Student: The site on this VOC family protein from Alphaproteobacteria is a patch of strands and loops where aromatic and aliphatic side chains lie among polar and charged ones. How does a binder cover the greasy groups without stranding the polar ones away from water?

Here is the target: MTGAASRLGAFKITVADANASQRFYEAAFGMVAGEPIVADGFREHILKTPGQEFALVLYQKDGLEVVRGNSYGPICFYVSDIDAALSRAEAAGGKSTGPVQSFGPVKYVFLETPDGHVVELIERPD

And the starting 63-residue minibinder: MSEEERREAERINAALAEIGRRIFRENGLSVDDPDNWMELAASFGSPEEARQLALDFIAEEAR

Modelled complex:
């Protein structure tokens, strides 16, 4: 099987503390990190869901303030059990912005991560 | 959640679902395919954005 089209390989977000952010995504969503790239004044932690190639890259640079703006987001996770996923995310330090809501046959909820980004959880119906 | 809050949430959810169905039909997409719902839900930028969309729809339907 050949891959004729480009593939989206990674998305980078700026975080204040890449070690802390990595622990959040590991605990909340079961992501797995490879070896970080560390150089003078910055570090990158590369996280993936097991079995998937797409990477969430946590970027920390000395002196850089996290500013989220409105040009991207939320970071969306598809989950099989939204109540369980929300509970894990909250235990890991996330904070829901409201209750789980319905959109037709699917459920969704937003949360703020400890690094200040917005995550959306979406549960596919059975 | 108070009874008033529950009723408002139900109105908002009903409006969003109707918006979703109209968007799918206008674009030749099935309302029975959960992937369409998942992808459109992923386009919400915030809960406030989704709420406002629903409230605007409700206001337009009342005209």
């Amino acid at each position: 099987m050949t891959g004729a089209a480009s593939r989206l390989g990674a998305f980078k977000i700026t975080v204040a503390d890449a070690n802390a952010s990595q622990r959040f995504y590991e605990a909340a969503f079961g992501m797995v990190a490879g070896e970080p790239i560390v150089a003078d004044g910055f570090r990158e932690h590369i996280l993936k869901t097991p079995g998937q190639e797409f990477a969430l890259v946590l970027y920390q640079k000395d002196g850089l303030e996290v500013v989220r703006g409105n040009s991207y987001g939320p970071i969306c996770f598809y989950v099989s059990d939204i109540d369980a996923a929300l509970s894990r995310a909250e235990a890991a330090g996330g904070k829901s912005t409201g209750p789980v809501q319905s959109f037709g046959p699917v459920k969704y909820v937003f949360l703020e991560t400890p690094d200040g980004h917005v995550v959306e959880l979406i549960e596919r119906p059975d | 959640m108070s009874e008033e809050e529950r009723r408002e949430a139900e109105r908002i959810n009903a409006a969003l679902a109707e918006i979703g169905r109209r968007i799918f039909r206008e674009n030749g997409l099935s309302v029975d395919d959960p992937d369409n719902w998942m992808e459109l839900a992923a386009s919400f930028g915030s809960p406030e954005e989704a709420r406002q969309l629903a409230l605007d729809f409700i206001a337009e339907e009342a005209r």

Tutor: Every structure and binding change we discuss is computed, not measured. Initially, binder Leu16, Trp37, Leu40, Ala41 and Phe44 surround target Phe103, binder Met38 lies against target Tyr78 and Ile122, and binder Asp35 forms a salt bridge with target Arg124. Each variant builds on the running best.

Student: Asn13Leu/Leu16Tyr/Leu40Phe: good idea or bad idea for binding?

Tutor: Bad idea; predicted binding drops. In helix 1, Asn13 rested on target Ser102, while Leu16 shared target Phe103 with Leu40 of helix 2. Two added rings may crowd that spot, but the variant cannot be placed reliably.

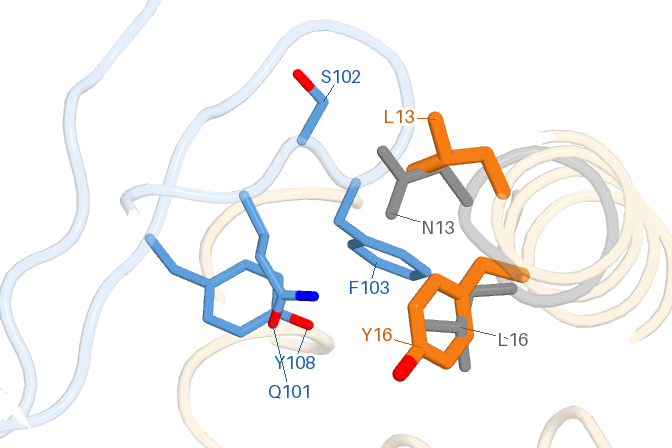
Leu16Tyr and Asn13Leu near target Gln101, Ser102, Phe103 and Tyr108, with old side chains gray, new ones orange and target residues blue. These views use one predicted model apiece and draw its polar contacts as dashes; the discussion ignores those that don't recur across predictions.

Student: Does Trp37Met gain or lose affinity compared with the running best?

Tutor: It loses a great deal of predicted affinity. Trp37, in helix 2, covered target Phe103, Gly104, Pro105 and Val106. Methionine yields no dependable complex, perhaps because a thin, flexible chain cannot replace a broad ring.

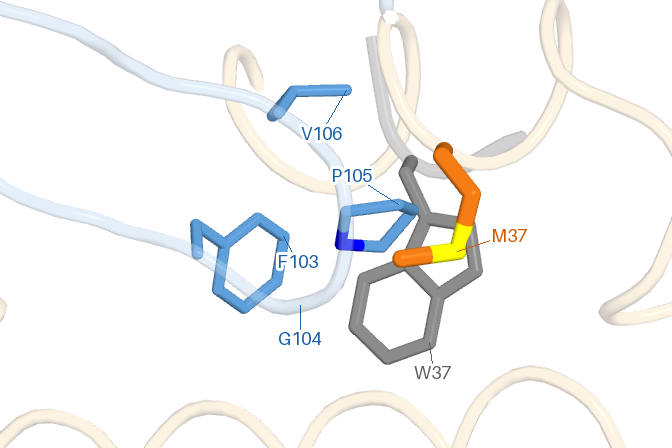
Trp37Met, laid onto the earlier pose, by target Phe103 through Val106.

Student: How would binding shift with Trp37Val/Glu39Asp?

Tutor: It would likely weaken sharply, and the modelled placement is uncertain. Glu39 in helix 2 only grazed target Tyr78, so I suspect the lost tryptophan, though the two changed together.

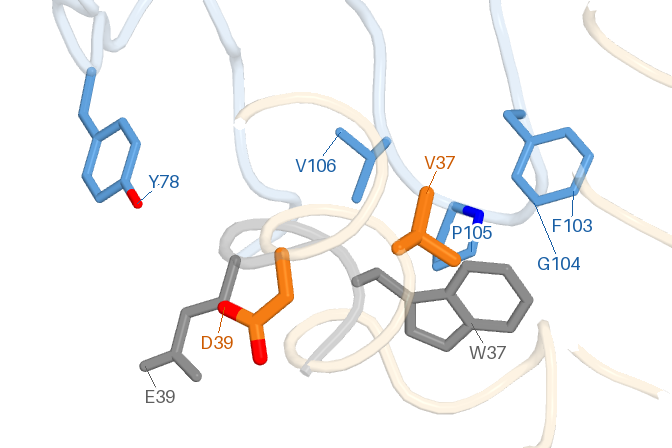
Trp37Val/Glu39Asp with target Tyr78 and Phe103 through Val106.

Student: Is Leu16Lys/Phe44Tyr/Ala50Leu going to bind worse?

Tutor: Yes, far worse in the prediction, with no trustworthy arrangement. Leu16 and loop residue Phe44 both met target Phe103, and Ala50 in helix 3 brushed target Tyr108. Charge, a hydroxyl or extra bulk could each disturb this aromatic patch.

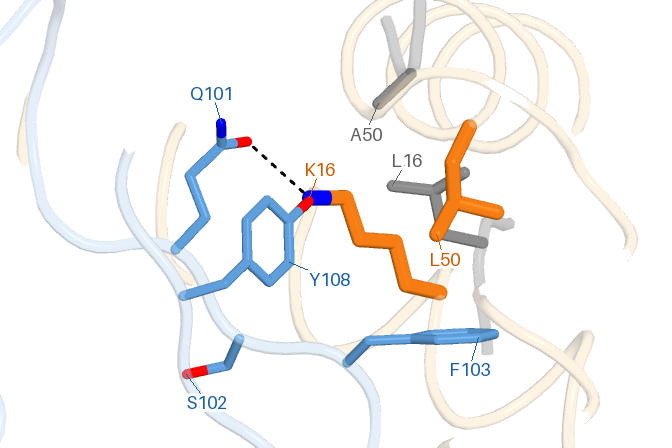
Leu16Lys and Ala50Leu near target Gln101, Ser102, Phe103 and Tyr108.

Student: Does Leu16Gln/Phe44Tyr/Gly45Arg strengthen binding?

Tutor: No, modelled binding gets weaker. Gln16 keeps target Phe103 and hydrogen-bonds to Tyr108, but Tyr44 loses its packing on that tyrosine. Arg45, like the glycine, only skims target Pro74 and Phe110. The new bond may not repay the lost nonpolar contact.

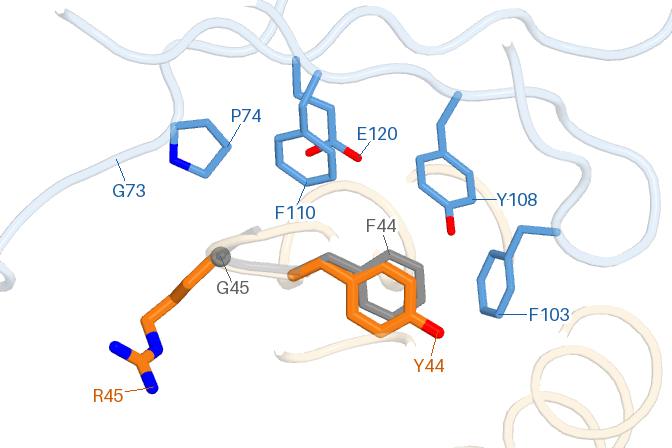
Phe44Tyr and Gly45Arg near target Pro74, Phe103, Tyr108 and Phe110.

Student: Is Met38Trp a good idea or a bad one?

Tutor: A bad one; computed affinity falls. From helix 2, methionine nestled against target Tyr78, Val106, Ile122, Glu123 and Arg124. Tryptophan makes only glancing contact there, although binder Pro47 gains target Thr97. A rigid ring probably follows this surface less well.

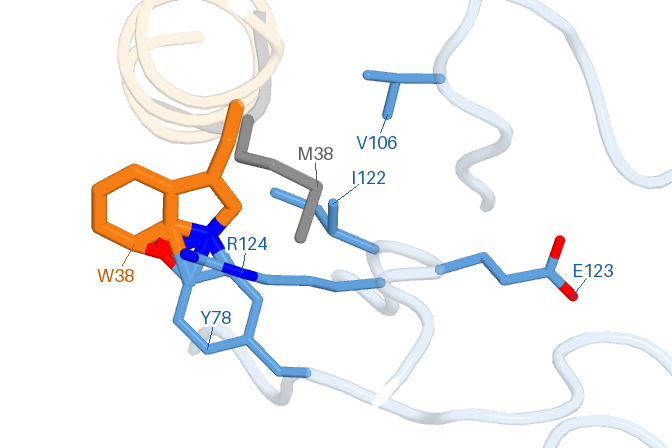
Met38Trp with target Tyr78, Val106 and Ile122 through Arg124.

Student: Explain whether Phe44Leu gains or loses affinity.

Tutor: It gains predicted affinity and becomes the running best. Leucine keeps the phenylalanine's partners, target Phe103, Tyr108 and Phe110, and binder Asn13 adds a hydrogen bond to the backbone of target Ser102. A smaller hydrophobe may let the binder settle more comfortably.

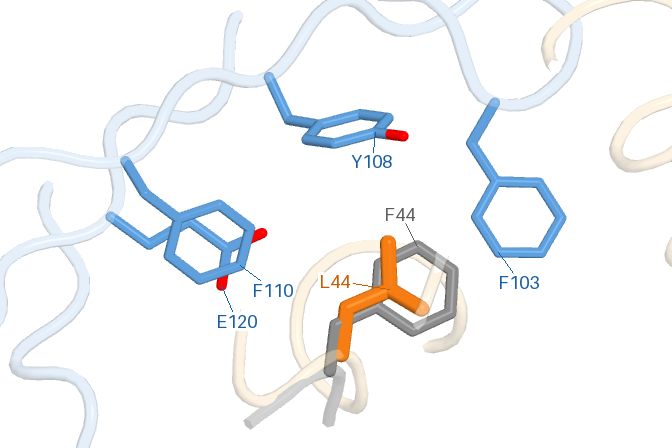
Phe44Leu among target Phe103, Tyr108, Phe110 and Glu120.

Student: What would happen to binding with Gly45Gln/Pro47Ala?

Tutor: It is expected to strengthen, and both substitutions carry forward. Gln45 lightly touches target Tyr72 and Gly73 as well as Pro74 and Phe110. In helix 3, Ala47 meets target Phe110 more loosely than proline did, while Ala50 now presses on target Tyr108. That helix may reseat, but neither substitution can be credited alone.

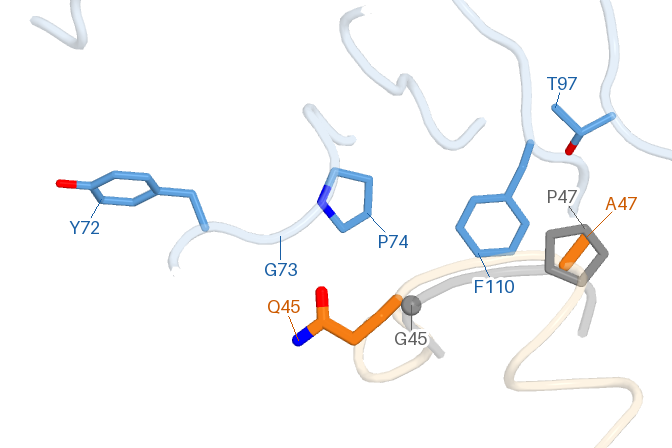
Gly45Gln/Pro47Ala near target Tyr72 through Pro74, Thr97 and Phe110.

Student: Will Ala17Glu/Asn27Arg/Glu49Gln bind worse?

Tutor: No, better by prediction, making it the running best. Glu17 in helix 1 lies against target Gly104, which alanine hardly reached. Binder Ala9 gains a backbone hydrogen bond to target Gln101, and Ala47 closes onto target Phe110. Positions 27 and 49 have no lasting target contact before or after, though they could contribute indirectly.

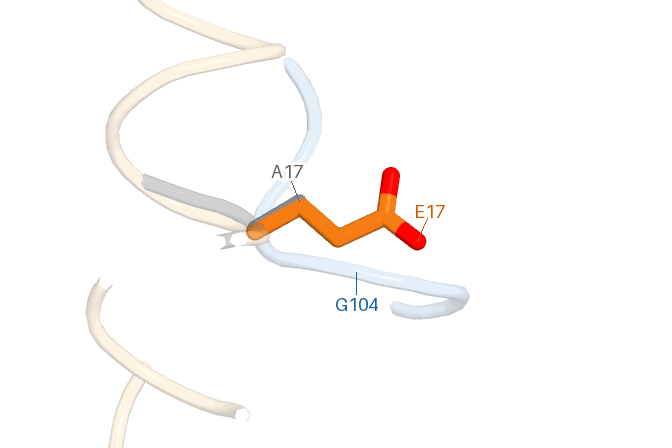
Ala17Glu beside target Gly104.

Student: Does Glu17Arg/Trp37Met tighten binding?

Tutor: No, predicted binding gets much weaker, and no reliable complex emerges. Both original residues touched target Gly104. Trp37Met was already costly alone, so the charge reversal's effect stays unknown.

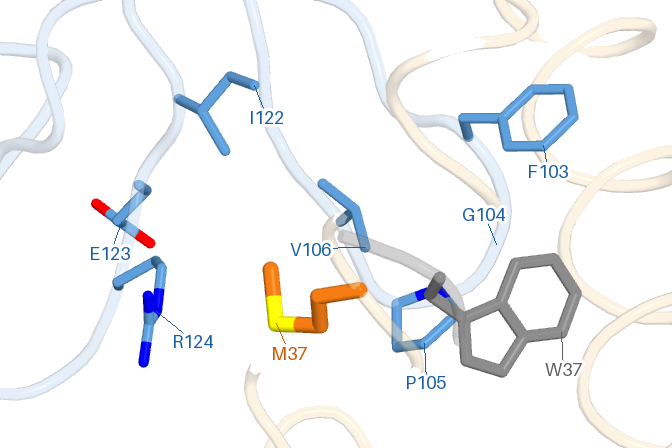
Trp37Met with target Phe103 through Val106 and Ile122 through Arg124.

Student: Trp37Phe/Ala47Trp: good or bad for binding?

Tutor: Bad; computed binding drops steeply. Phe37 retains the tryptophan's partners, and Trp47 spreads beyond target Phe110 to Thr97, Gly98, Pro99 and Gln101. Helix 1 rearranges its contacts: Glu17 gains target Phe103, but Leu16 loses it, and Asn13 loses a hydrogen bond to target Gln101. Bulk at 47 may displace the binder, or the smaller ring at 37 may grip less well.

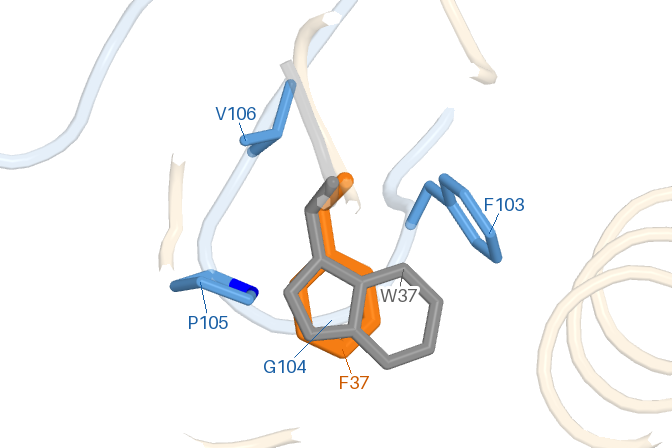
Trp37Phe against target Phe103 through Val106.

Student: Does affinity rise or fall with Leu16Met/Leu40Val/Ala42Phe?

Tutor: It falls a long way in the prediction. Met16 and Val40 still reach target Phe103, but position 16 loses target Tyr108, and Phe42 in helix 2 remains marginal. Binder Glu17, Ala41 and Leu44 lose target Gly104, Ile122 and Phe103 respectively, suggesting a general loosening.

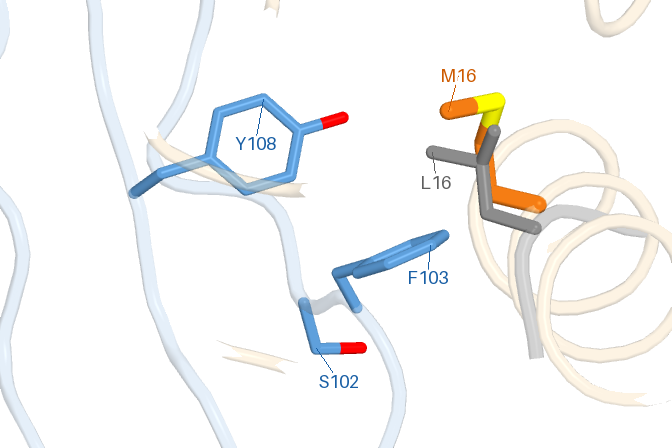
Leu16Met near target Ser102, Phe103 and Tyr108.

Student: How would binding respond to Trp37Val/Met38Glu?

Tutor: It is expected to weaken greatly, with no credible placement. Besides removing the large ring, this puts a carboxylate where methionine met target Tyr78, Val106 and Ile122. Burying that charge is probably costly, even near target Arg124.

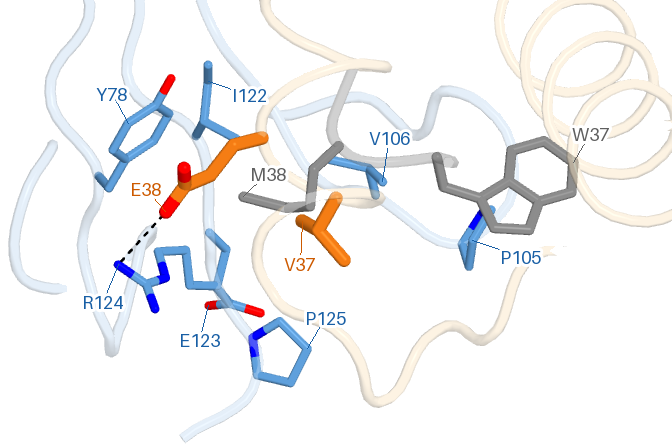
Trp37Val/Met38Glu near target Tyr78, Pro105, Val106, Ile122 and Arg124.

Student: Is Ala42Val going to bind worse?

Tutor: No, about equally as modelled, so the running best keeps alanine. Valine turns faint contact with target Tyr78 and Ile122 into real packing; the contacts do not explain why that brings no gain.

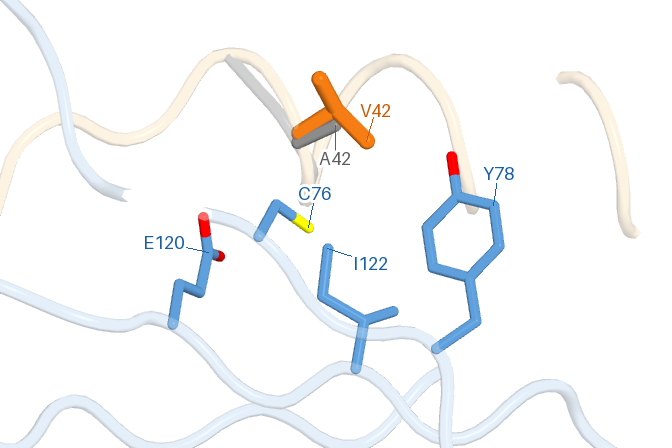
Ala42Val beside target Cys76, Tyr78, Glu120 and Ile122.

Student: Does Leu16Tyr/Ala47Phe strengthen binding?

Tutor: No, predicted binding is far weaker. Tyr16 holds target Phe103 but loses Tyr108, and Phe47 merely grazes target Phe110, where alanine sat snugly. Binder Asn13 switches its hydrogen bond from target Gln101 to Tyr108, and Glu17 leaves target Gly104. One or both rings may be too large.

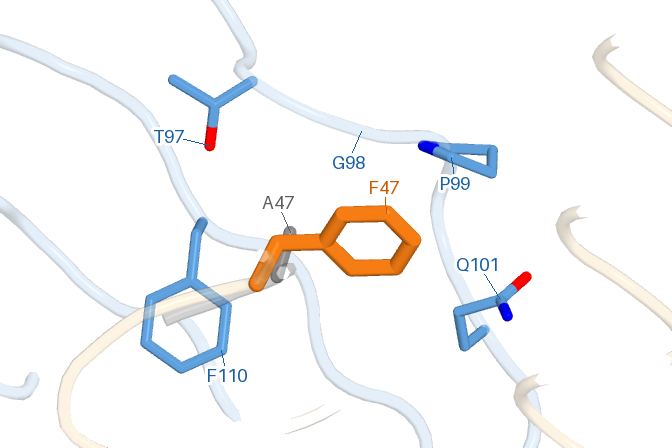
Ala47Phe near target Thr97 through Pro99, Gln101 and Phe110.

Student: Met1Ala/Asn13Gly/Leu16Ala: good idea or bad?

Tutor: Bad; modelled affinity drops. The binder's first residue lets go of target Pro99, Gly13 lacks asparagine's hydrogen bonds to target Gln101 and Ser102, and Ala16 keeps target Phe103 but not Tyr108. Binder Ile12 picks up target Gln101, apparently too little compensation.

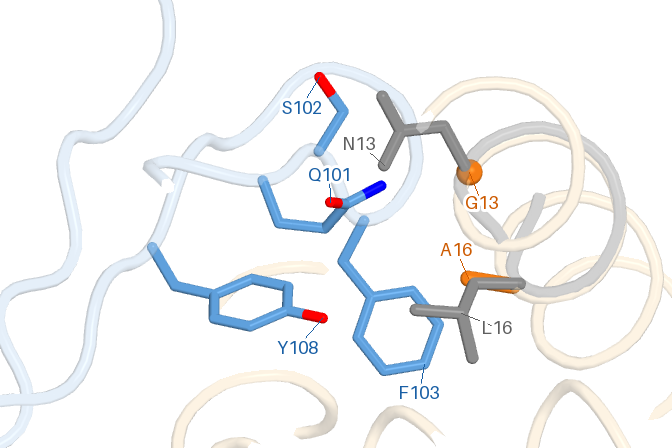
Leu16Ala and Asn13Gly near target Gln101 through Phe103 and Tyr108.

Student: Does Trp37Val alone gain or lose affinity?

Tutor: It loses heavily in the prediction, leaving no convincing bound arrangement. Valine is hydrophobic, but presumably too short to span target Phe103 through Val106 as tryptophan did.

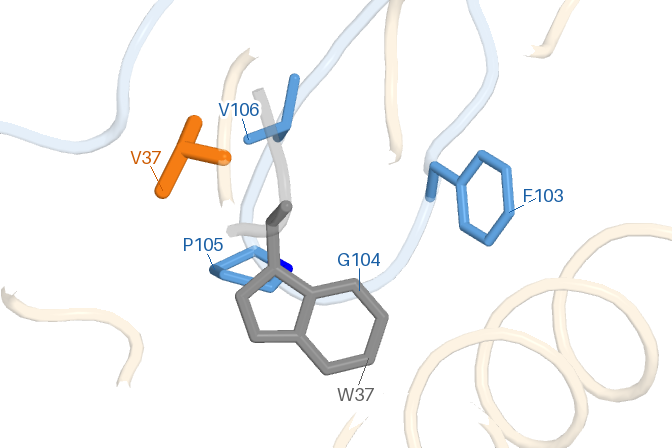
Trp37Val, laid onto the earlier pose, by target Phe103 through Val106.

Student: How would binding shift with Ala9Leu/Ile12Val/Glu26Arg?

Tutor: Predicted binding hardly moves, so these helix 1 substitutions are not kept. Position 9 trades its backbone hydrogen bond for packing against target Pro99 and Gln101, Val12 stays peripheral, and position 26 still has no stable partner. Asn13 loses its bond to target Gln101 and Ala47 its hold on target Phe110, so gains and losses may cancel.

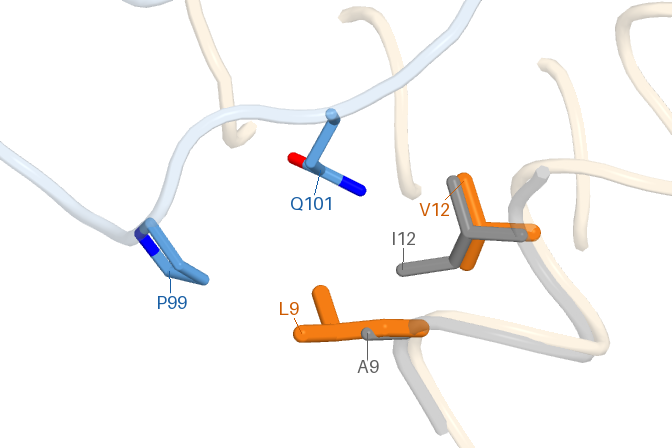
Ala9Leu and Ile12Val near target Pro99 and Gln101.

Student: Will Ser46Ile bind worse?

Tutor: Yes, much worse as computed. This loop serine only brushed target Phe110, and isoleucine finds no lasting contact. Yet binder Asn13 loses its bond to target Gln101 and its packing on Ser102, and Leu16 loses target Tyr108. Serine may shape the turn into helix 3, though the contacts cannot establish that.

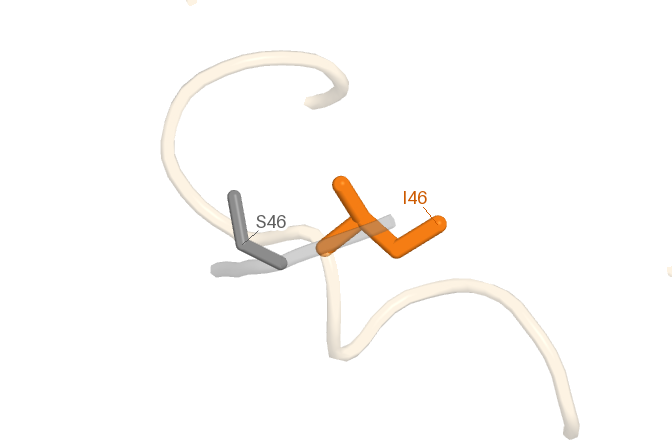
Ser46Ile, with the old binder laid onto the new pose and no target residue near enough to draw.

Student: Which design comes out best overall?

Tutor: The one carrying Ala17Glu/Asn27Arg/Phe44Leu/Gly45Gln/Pro47Ala/Glu49Gln. Its interface is confidently modelled, and it is predicted to bind far better than the start.

Its sequence is: MSEEERREAERINAALEEIGRRIFRERGLSVDDPDNWMELAASLQSAEQARQLALDFIAEEAR

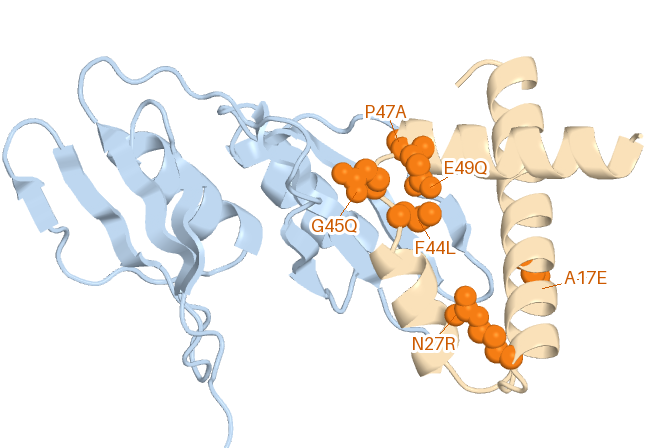
The final complex, with the target pale blue, the binder pale orange and side chains that differ from the start as orange spheres.

Student: So what does this target want from a binder?

Tutor: The predictions favor a closely fitted hydrophobic cover around target Phe103. On the binder, that means the broad ring of Trp37 across target Phe103 through Val106, flexible Met38 against target Tyr78 and Ile122, and leucines at 16, 40 and 44, with leucine preferred to phenylalanine at 44. At the rim, the favored design keeps Asn13 hydrogen-bonded to target Gln101 and Ser102, and Glu17 against target Gly104. Asp35 still pairs with target Arg124, though no variant tests it.

They argue against replacing Trp37 with an aliphatic chain, Met38 with tryptophan, or Ser46 with isoleucine. Less certainly, since these came in combinations, they disfavor rings at 16 and 47 and polar or charged groups within the hydrophobic cover.